# Mutating a nanobody against a DUF2019 domain-containing protein

Target, a DUF2019 domain-containing protein from Eubacteriales: MSDINAIILEFVDASINNGIAQENGNSNQANKFYRVIQKKIKWLNEHGEICNPIFLKLLHHENDYVRYYTACALLHAKNNDALDTLLALTEKKGLVGFSSKMTIKEYKEGNI

Starting nanobody (both chains numbered sequentially): EVQLVESGGGLVQAGGSLRLSCVASGITVSMKRIAWYRQPPGNERDWVATIVGRKIYYADSVKGRFTVSRDNAKNTLYLQMNSLEPEDTATYYCWDPFRMIWGQGTLVTVSS

Folding the sequences together gives this model.
């Protein structure tokens, strides 16, 4: 298994588990998986893999938290599909919808 | 590595007041977009208040009794809670909606 495939798998698993923890109010677990997610995104950026087609396809993943974290990672690269993904996620109830709205606000204000 | 830490919780009699603090650490954390949530014993986590830039929004149940303020120099958000009622008993959390990270929580117990 190549390093890139393992990194993307771990990112997906961490994103799914973050979503479960967020929705269940398990703050410690949510924060733990957030750190894993950010570590994998950092790896992708450092190795020039942030635009890898396997990662880009995650904008259309079935899990909303996978889509959210993928879109956030791609916003700094000015990816238009990432912004469209966040806009669609604003329609979701709960924390992911709220976070998508706030992320779009930060992006439009030039803070990211 | 971003962290949110709540403090100021404790035991207070009905009609009393408490001030909670949410201190952010980490170079990228901003107090411009932070929410307060609370979780009553045995219940789901409820929204309390949100600051977005200069605008502050409150849940109807706390409006007029709770006030959010911010000290950007200390990277701290405050929740001033007045006229406390037994129904305000909960663990109070701050939450960064942009990064989806939680504080550890601070317990507020309001006795009759």
């Amino acid at each position: 298994m190549s390093d890139i495939n393992a990194i993307i798998l771990e990112f997906v698993d961490a994103s799914i588990n973050n979503g479960i923890a967020q929705e269940n109010g398990n703050s410690n677990q949510a924060n733990k998986f957030y750190r894993v997610i950010q570590k994998k995104i950092k790896w992708l950026n450092e190795h020039g893999e942030i635009c890898n087609p396997i990662f880009l396809k995650l904008l259309h993943h079935e899990n909303d938290y996978v889509r959210y974290y993928t879109a956030c990672a791609l916003l700094h690269a000015k990816n238009n599909d990432a912004l469209d993904t966040l806009l669609a996620l604003t329609e979701k109830k709960g924390l992911v919808g709220f976070s998508s709205k706030m992320t779009i606000k930060e992006y439009k204000e030039g803070n990211i | 590595e971003v962290q949110l830490v709540e403090s100021g919780g404790g035991l207070v009699q009905a009609g009393g007041s408490l001030r909670l603090s949410c201190v952010a650490s980490g170079i990228t954390v901003s107090m411009k977009r932070i929410a307060w949530y609370r979780q009553p014993p045995g219940n789901e986590r409820d929204w309390v208040a949100t600051i977005v830039g200069r605008k502050i929004y409150y849940a109807d149940s706390v409006k007029g009794r709770f006030t959010v303020s911010r000290d950007n120099a200390k990277n701290t958000l405050y929740l001033q809670m007045n006229s406390l009622e037994p129904e305000d008993t909960a663990t109070y959390y701050c939450w960064d909606p942009f990064r989806m990270i939680w504080g550890q929580g601070t317990l507020v117990t309001v006795s009759s």

All structures and effects on binding here were computed, not measured, and are best read as informed guesses.

## Step 1: R33E/M100V

The binder's Arg33, in CDR1, formed salt bridges with the target's Glu106 and Glu109. Met100, in CDR3, lay against the target's Gln22, Tyr65, Tyr68, Leu95 and Ser99. Introducing R33E/M100V sharply decreased predicted affinity.

Glu33 paired with the target's Lys105 but sat near the like-charged Glu106, while Val100 touched the target's Tyr34, Tyr68 and Tyr69. Charge repulsion and a shorter reach at position 100 could both have contributed.

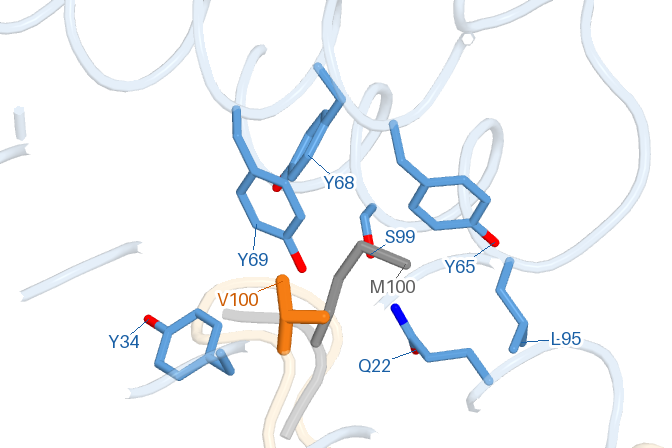
M100V by the target's Gln22, Tyr34, Tyr65, Tyr68 and Tyr69, with the old side chain gray, the new one orange and target residues blue. Only one of the repeated predictions is pictured each time, with dashes for its possible hydrogen bonds; only those that persist from model to model count as bonds in the text.

## Step 2: M31K

Met31, in the binder's CDR1, had no steady contact with the target. M31K left the modelled hold looser than that of the current lead, still the starting nanobody.

Lys31 made no lasting contact either, but the binder's Val52 lost the target's Met102 and Lys105. The effect may have been indirect, through loop shape.

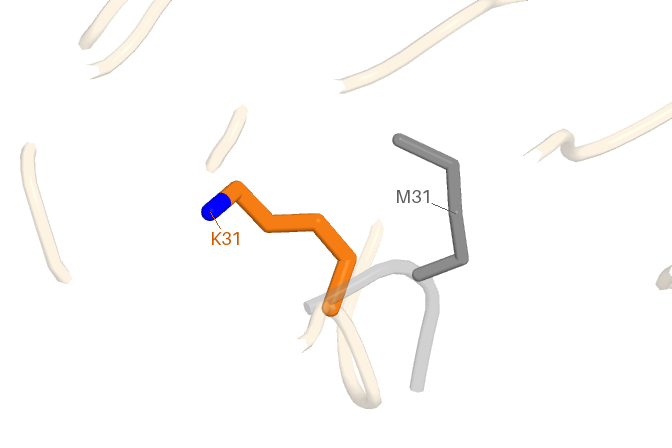
M31K, with no target residue near enough to draw.

## Step 3: R54S/P97I/F98L

The binder's Arg54, in CDR2, lacked steady contacts. In CDR3, Pro97 rested on the target's Phe98 and Met102, and the binder's own Phe98 on the target's Thr103, Glu106 and Ile112. In the prediction, R54S/P97I/F98L appeared to boost binding, and this became the current lead.

Ile97 and Leu98 preserved backbone hydrogen bonds to the target's Ser99 and Tyr68, respectively. Leu98 traded the target's Glu106 for Met102, while Ser54 stayed free. The aliphatic pair may fit this nonpolar helix face better, though no single mutation can take the credit.

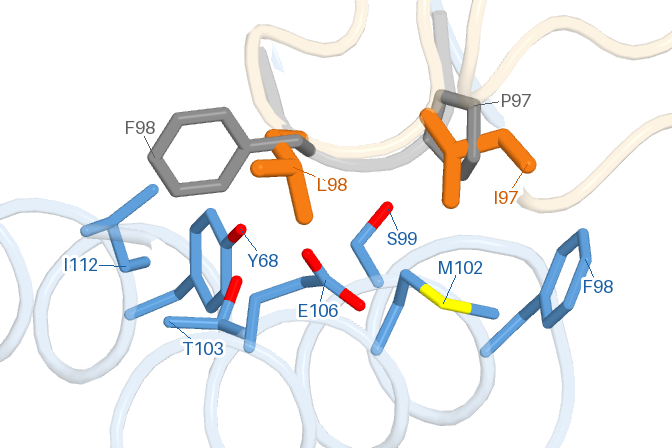
F98L and P97I by the target's Tyr68, Phe98, Ser99, Met102 and Thr103.

## Step 4: V52Q/L98G

The binder's Val52, in CDR2, touched the target's Met102, and Leu98 touched Met102, Thr103 and Ile112. Introducing V52Q/L98G greatly lowered predicted affinity.

Gln52 kept Met102 and added the target's Lys105. Gly98 retained only the backbone bond to the target's Tyr68. Removing the leucine side chain probably left a gap and made the loop floppier, although Gln52 may share the blame.

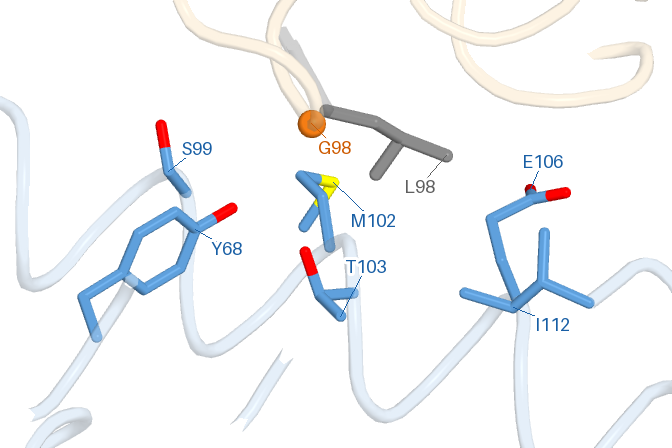
L98G by the target's Tyr68, Met102, Thr103 and Ile112.

## Step 5: K55S

Lys55, in the binder's CDR2, made no persistent contact. K55S left the computed hold about as it was, and was not kept.

Ser55 also stayed clear of the target, consistent with a position that contributes little to the interface.

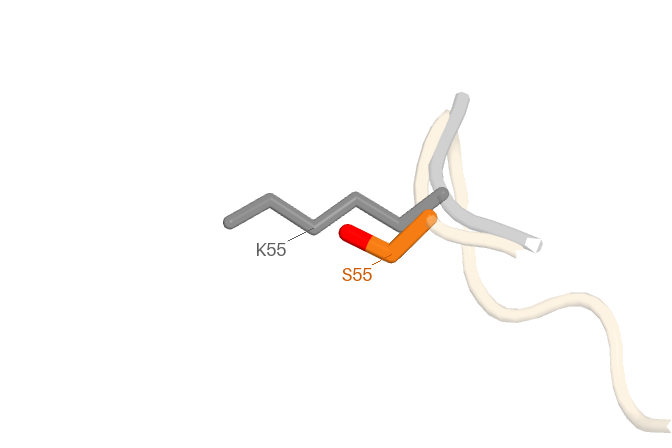
K55S, with no target residue close enough to show.

## Step 6: W95L/I97E

In the binder's CDR3, Trp95 hydrogen-bonded to the target's Gln22 and leaned on its Leu95 and Phe98, while Ile97 covered its Phe98 and Met102. W95L/I97E appeared to compromise predicted binding severely.

The new leucine reached only the target's Leu95, and Glu97 kept only its backbone bond. Neither covered the target's Phe98, and the binder's Arg33 lost its salt bridge to Glu106. Less nonpolar coverage and a charge beside a hydrophobic patch were both plausible costs.

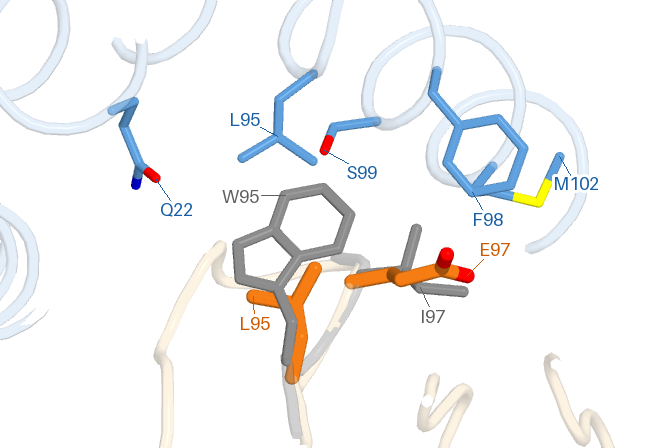
I97E and W95L by the target's Gln22, Leu95, Phe98, Ser99 and Met102.

## Step 7: I97K

Here the binder's Ile97, on the target's Phe98 and Met102, was changed alone. Introducing I97K caused a large drop in predicted affinity.

Lys97 held on to Met102 and the backbone bond but lost Phe98, and the binder's Arg33 again parted from the target's Glu106. With both charges now faring badly, the site seemed to want a nonpolar side chain.

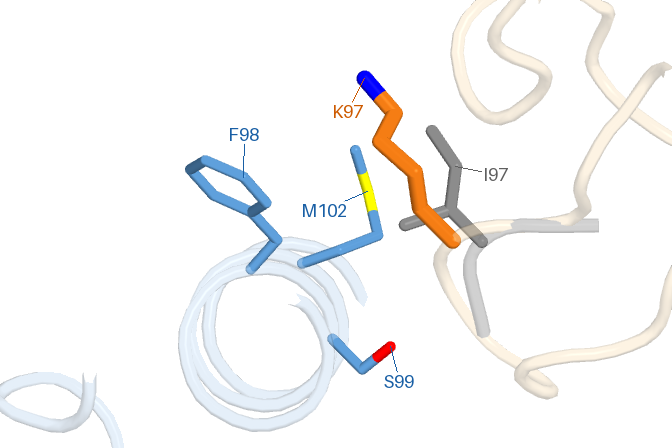
I97K by the target's Phe98, Ser99 and Met102.

## Step 8: V52I/W95V/M100A

The binder's Val52 met the target's Met102, Trp95 met its Gln22, Leu95 and Phe98, and Met100 nestled against its Tyr65, Tyr68 and Tyr69. V52I/W95V/M100A left the modelled hold far looser than the current lead's.

The variant could not be placed reliably, so its contacts were unknown. Shrinking two large hydrophobic side chains at once may have removed too much binding surface.

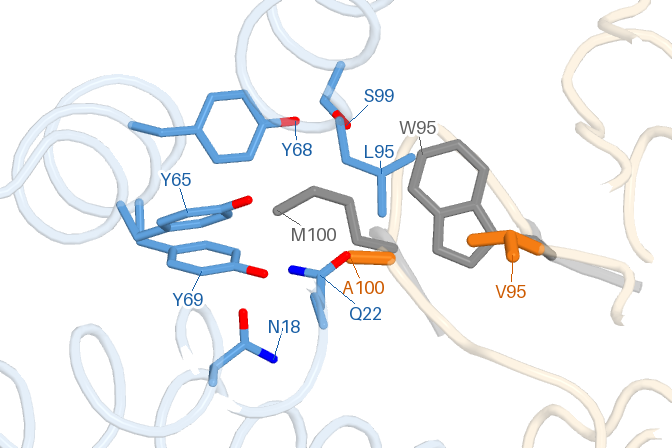
M100A and W95V by the target's Gln22, Tyr65, Tyr68, Tyr69 and Leu95.

## Step 9: I97Y/R99Q/I101F

The binder's Ile97 sat on the target's Phe98 and Met102, while Arg99 and Ile101, also in CDR3, both touched the target's Tyr34. I97Y/R99Q/I101F appeared to weaken computed binding.

Tyr97 kept the isoleucine's partners, Gln99 hydrogen-bonded to Tyr34, and Phe101 spread onto the target's Asn31 and Arg35. However, the binder's Trp95 lost its hydrogen bond to the target's Gln22. The bulkier rings may have disturbed the loop's fit; added contacts did not guarantee a better design.

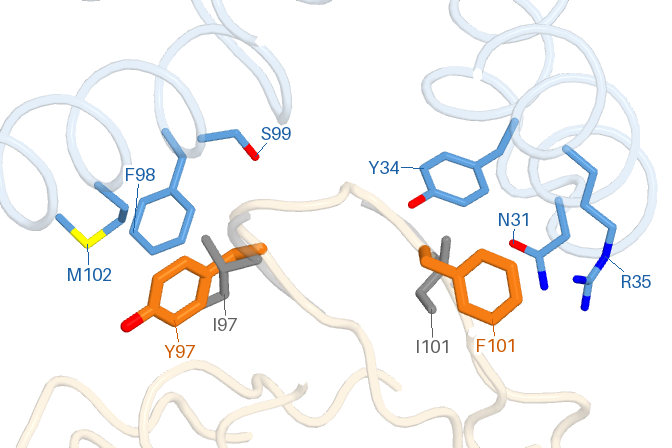
I97Y and I101F by the target's Asn31, Tyr34, Arg35, Phe98 and Met102.

## Step 10: T28P/V52A

Thr28, in the binder's CDR1, had no stable contact, and Val52 rested on the target's Met102. Introducing T28P/V52A increased predicted affinity, giving a new current lead.

Pro28 stayed off the target and Ala52 only grazed Met102. Elsewhere, the binder's Arg33 regained its salt bridge to the target's Glu109, Ile97 settled against Ser99, and Met100 against Leu95. Proline may have stiffened CDR1, or alanine may have let the surfaces sit closer.

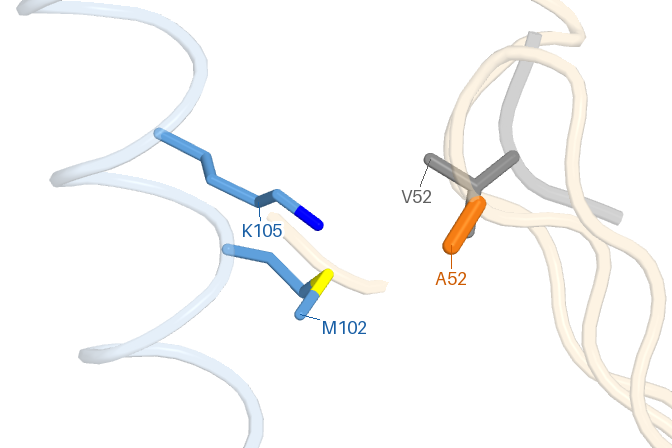
V52A by the target's Met102 and Lys105.

## Step 11: M100D

The binder's Met100 lay among the target's Gln22, Tyr65, Tyr68, Leu95 and Ser99, with a backbone hydrogen bond to Gln22. M100D left the predicted hold much looser.

No dependable binding arrangement emerged. This lone mutation showed how sensitive the position was: a short, charged aspartate would presumably fill the tyrosine-lined pocket poorly and be costly to strip of water.

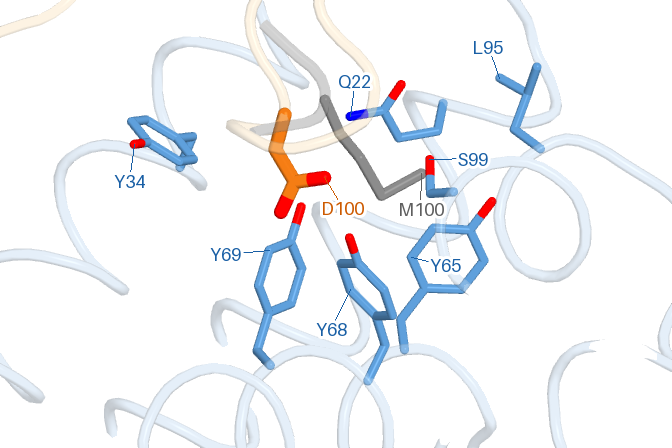
M100D laid onto the earlier design's pose, by the target's Gln22, Tyr65, Tyr68, Leu95 and Ser99.

## Step 12: K32L

Lys32, in the binder's CDR1, just brushed the target's Asn111. K32L appeared to strengthen predicted binding and was carried into the current lead.

Leu32 had no steady contact itself. The binder's Ala35 replaced Thr50 against the target's Phe98, and Ala52 closed onto Met102, while Arg33 gave up Glu109. A small repositioning of the binder is possible, but these contacts did not clearly explain the gain.

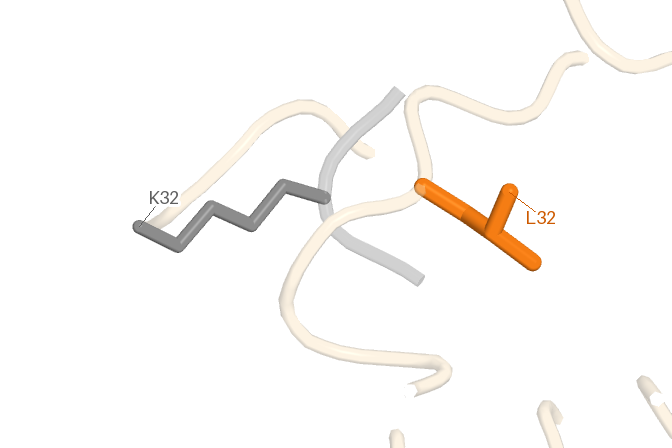
K32L, with the old binder laid onto the new pose and no target residue near enough to draw.

## Step 13: W95Y/I97T/R99D

The binder's Trp95 covered the target's Leu95 and Phe98, Ile97 its Phe98, Ser99 and Met102, and Arg99 its Tyr34. Introducing W95Y/I97T/R99D steeply reduced predicted affinity.

Tyr95 gained a hydrogen bond to the target's Ser99 but lost its Phe98, as did the binder's Ala35. Thr97 no longer pressed against Ser99, though its backbone bond survived, and Asp99 still touched Tyr34. Thinner hydrophobic coverage was a likely cost, and the charge reversal may have added to it.

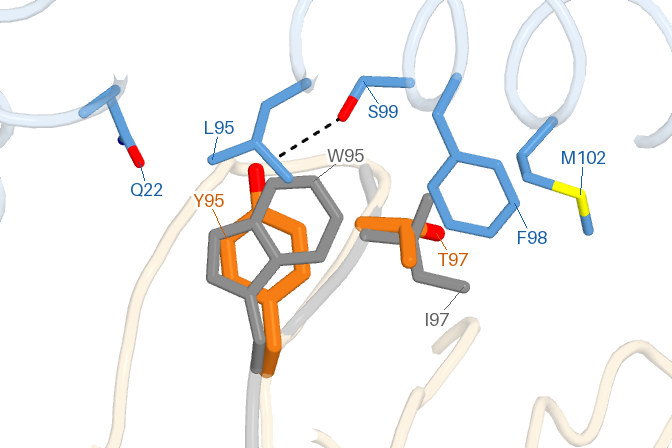
I97T and W95Y by the target's Gln22, Leu95, Phe98, Ser99 and Met102.

## Step 14: W95L/I97V/L98I

The binder's Trp95 and Ile97 shared the target's Phe98, while Leu98 lay on the target's Met102, Thr103 and Glu106. W95L/I97V/L98I left the computed hold looser than the current lead's.

Val97 and Ile98 kept their predecessors' partners, but the new leucine at 95 hardly reached the target's Leu95. In the binder's framework, Tyr37 lost that same target residue, and Arg45 lost its hydrogen bond to the target's Ser27. The missing tryptophan ring was the most visible suspect, though it was not tested alone.

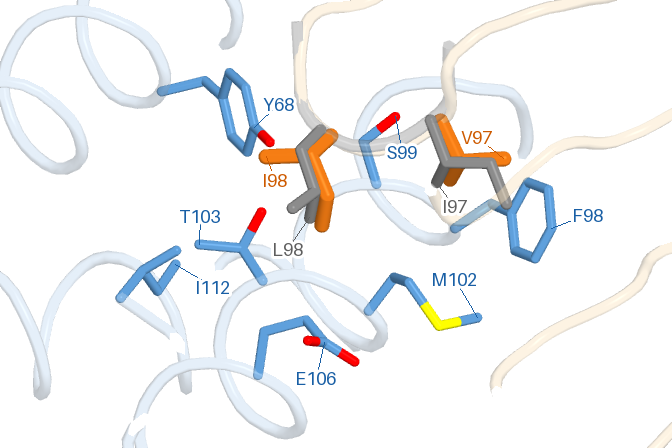
L98I and I97V by the target's Tyr68, Phe98, Ser99, Met102, Thr103 and Glu106.

## Step 15: T50W/M100K/I101S

Thr50, in the binder's CDR2, skimmed the target's Phe98 and Met102. Met100 occupied the pocket by the target's Tyr65 and Tyr68, and Ile101 touched its Tyr34. T50W/M100K/I101S appeared to damage modelled binding badly.

The prediction did not settle on a trustworthy complex. Crowding by tryptophan, a charge in the pocket and weaker packing on Tyr34 were all possible causes.

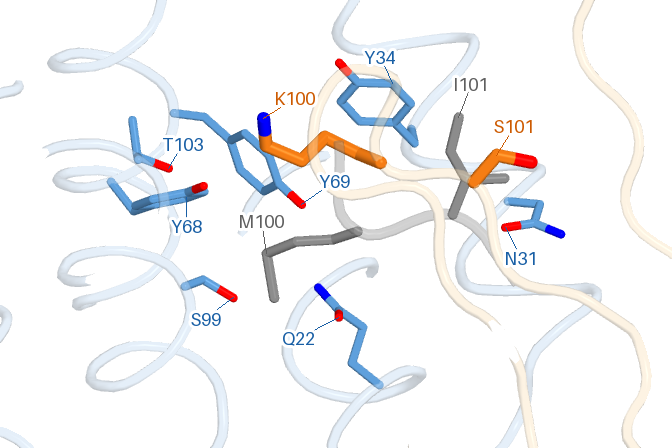
M100K and I101S by the target's Gln22, Asn31, Tyr34, Tyr68 and Tyr69.

## Step 16: I97T/L98F/R99S

The binder's Ile97 and Leu98 both met the target's Met102, and Arg99 lay along its Tyr34. Introducing I97T/L98F/R99S decreased predicted affinity by a wide margin.

The restored phenylalanine reached the target's Cys72, Thr103 and Ile112 but missed Met102, which the binder's Arg33 also lost. Thr97 again packed less extensively, and the new serine kept Tyr34. This largely reversed step 3's CDR3 changes, supporting the isoleucine and leucine pair without separating their effects from R99S.

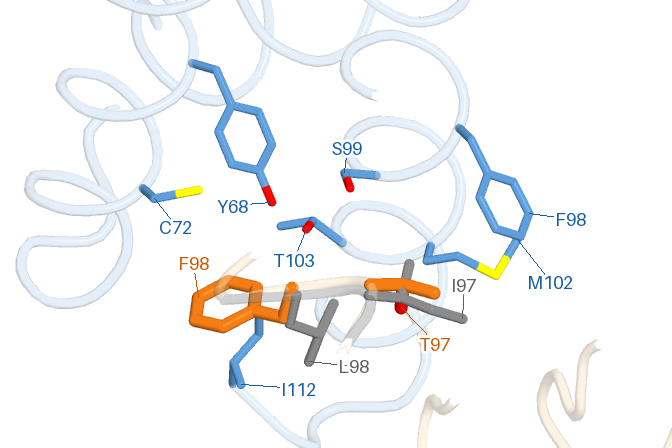
L98F and I97T by the target's Tyr68, Cys72, Phe98, Met102, Thr103 and Ile112.

## Step 17: S54E/M100K

The binder's Ser54 had no steady partner, whereas Met100 filled the pocket formed by the target's Gln22, Tyr65, Tyr68, Leu95 and Ser99. S54E/M100K left the predicted hold far weaker.

Glu54 remained free. Lys100 entered the pocket and hydrogen-bonded to the target's Ser99 and the backbone of its Leu95, yet formed no salt bridge. Those bonds probably could not repay the burial of a charge, although a contribution from Glu54 cannot be excluded.

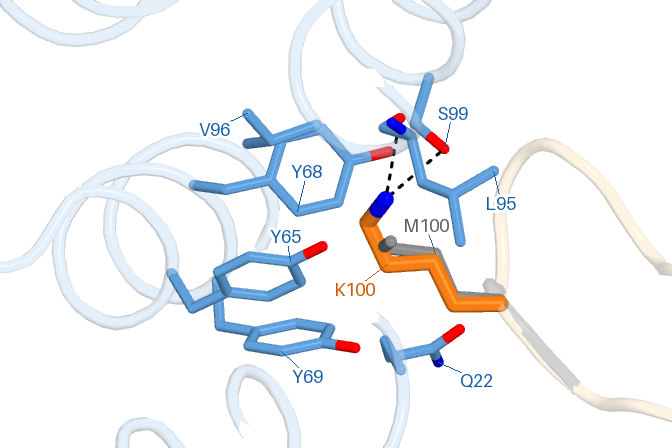
M100K by the target's Gln22, Tyr65, Tyr68, Tyr69, Leu95 and Ser99.

## Step 18: I97Q

The binder's Ile97 lay across the target's Phe98, Ser99 and Met102. On its own, I97Q appeared to impair computed binding greatly.

Gln97 hydrogen-bonded to the backbone of the target's Phe98 instead of packing against that residue, and the binder's Ala35 and Trp95 lost Phe98 too. Even an uncharged polar side chain seemed to disrupt this hydrophobic cluster.

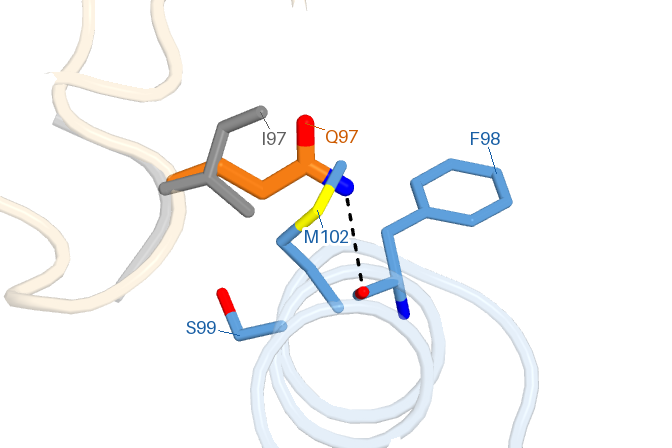
I97Q by the target's Phe98, Ser99 and Met102.

## What this target wants from a binder

The best design was the lead from step 12. It carried T28P/K32L/V52A/R54S/P97I/F98L and was predicted, with a confidently modelled interface, to bind far better than the starting nanobody.

Final nanobody: EVQLVESGGGLVQAGGSLRLSCVASGIPVSMLRIAWYRQPPGNERDWVATIAGSKIYYADSVKGRFTVSRDNAKNTLYLQMNSLEPEDTATYYCWDILRMIWGQGTLVTVSS

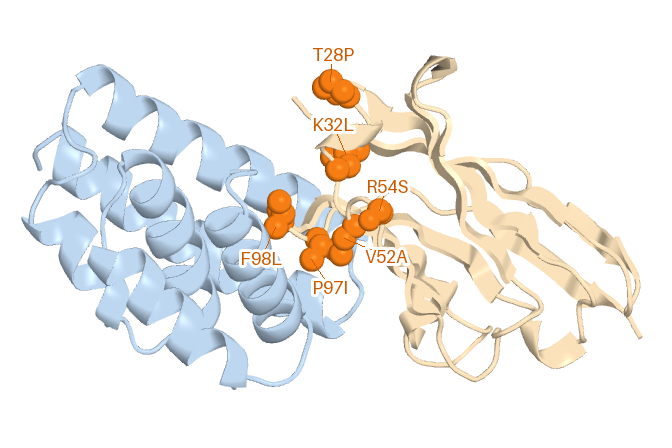
The final complex, with the target pale blue, the binder pale orange and side chains that differ from the start as orange spheres.

The predictions favored a hydrophobic CDR3 laid along the target helix bearing Leu95, Phe98 and Met102. On the binder, that meant a broad tryptophan ring at 95, nonpolar isoleucine at 97, leucine at 98, and a long, uncharged methionine at 100 in the tyrosine-lined pocket. The backbones of 97, 98 and 100 bonded to the target's Ser99, Tyr68 and Gln22, respectively.

Around this core, the favored designs kept the binder's Arg33 opposite the target's Glu106, and Arg99 and Ile101 on its Tyr34. Framework residues Arg45 and Trp102 supplied further hydrogen bonds but were never varied. Leucine at the binder's position 32 helped without steady contact, while Pro28, Ala52 and Ser54 were favored only in combinations.

Above all, the predictions argued against charged or polar side chains at the binder's position 97 and against charge at 100, even where new hydrogen bonds formed. Every variant that shrank Trp95 or Met100 also fared worse, as did the one that stripped away Leu98's side chain.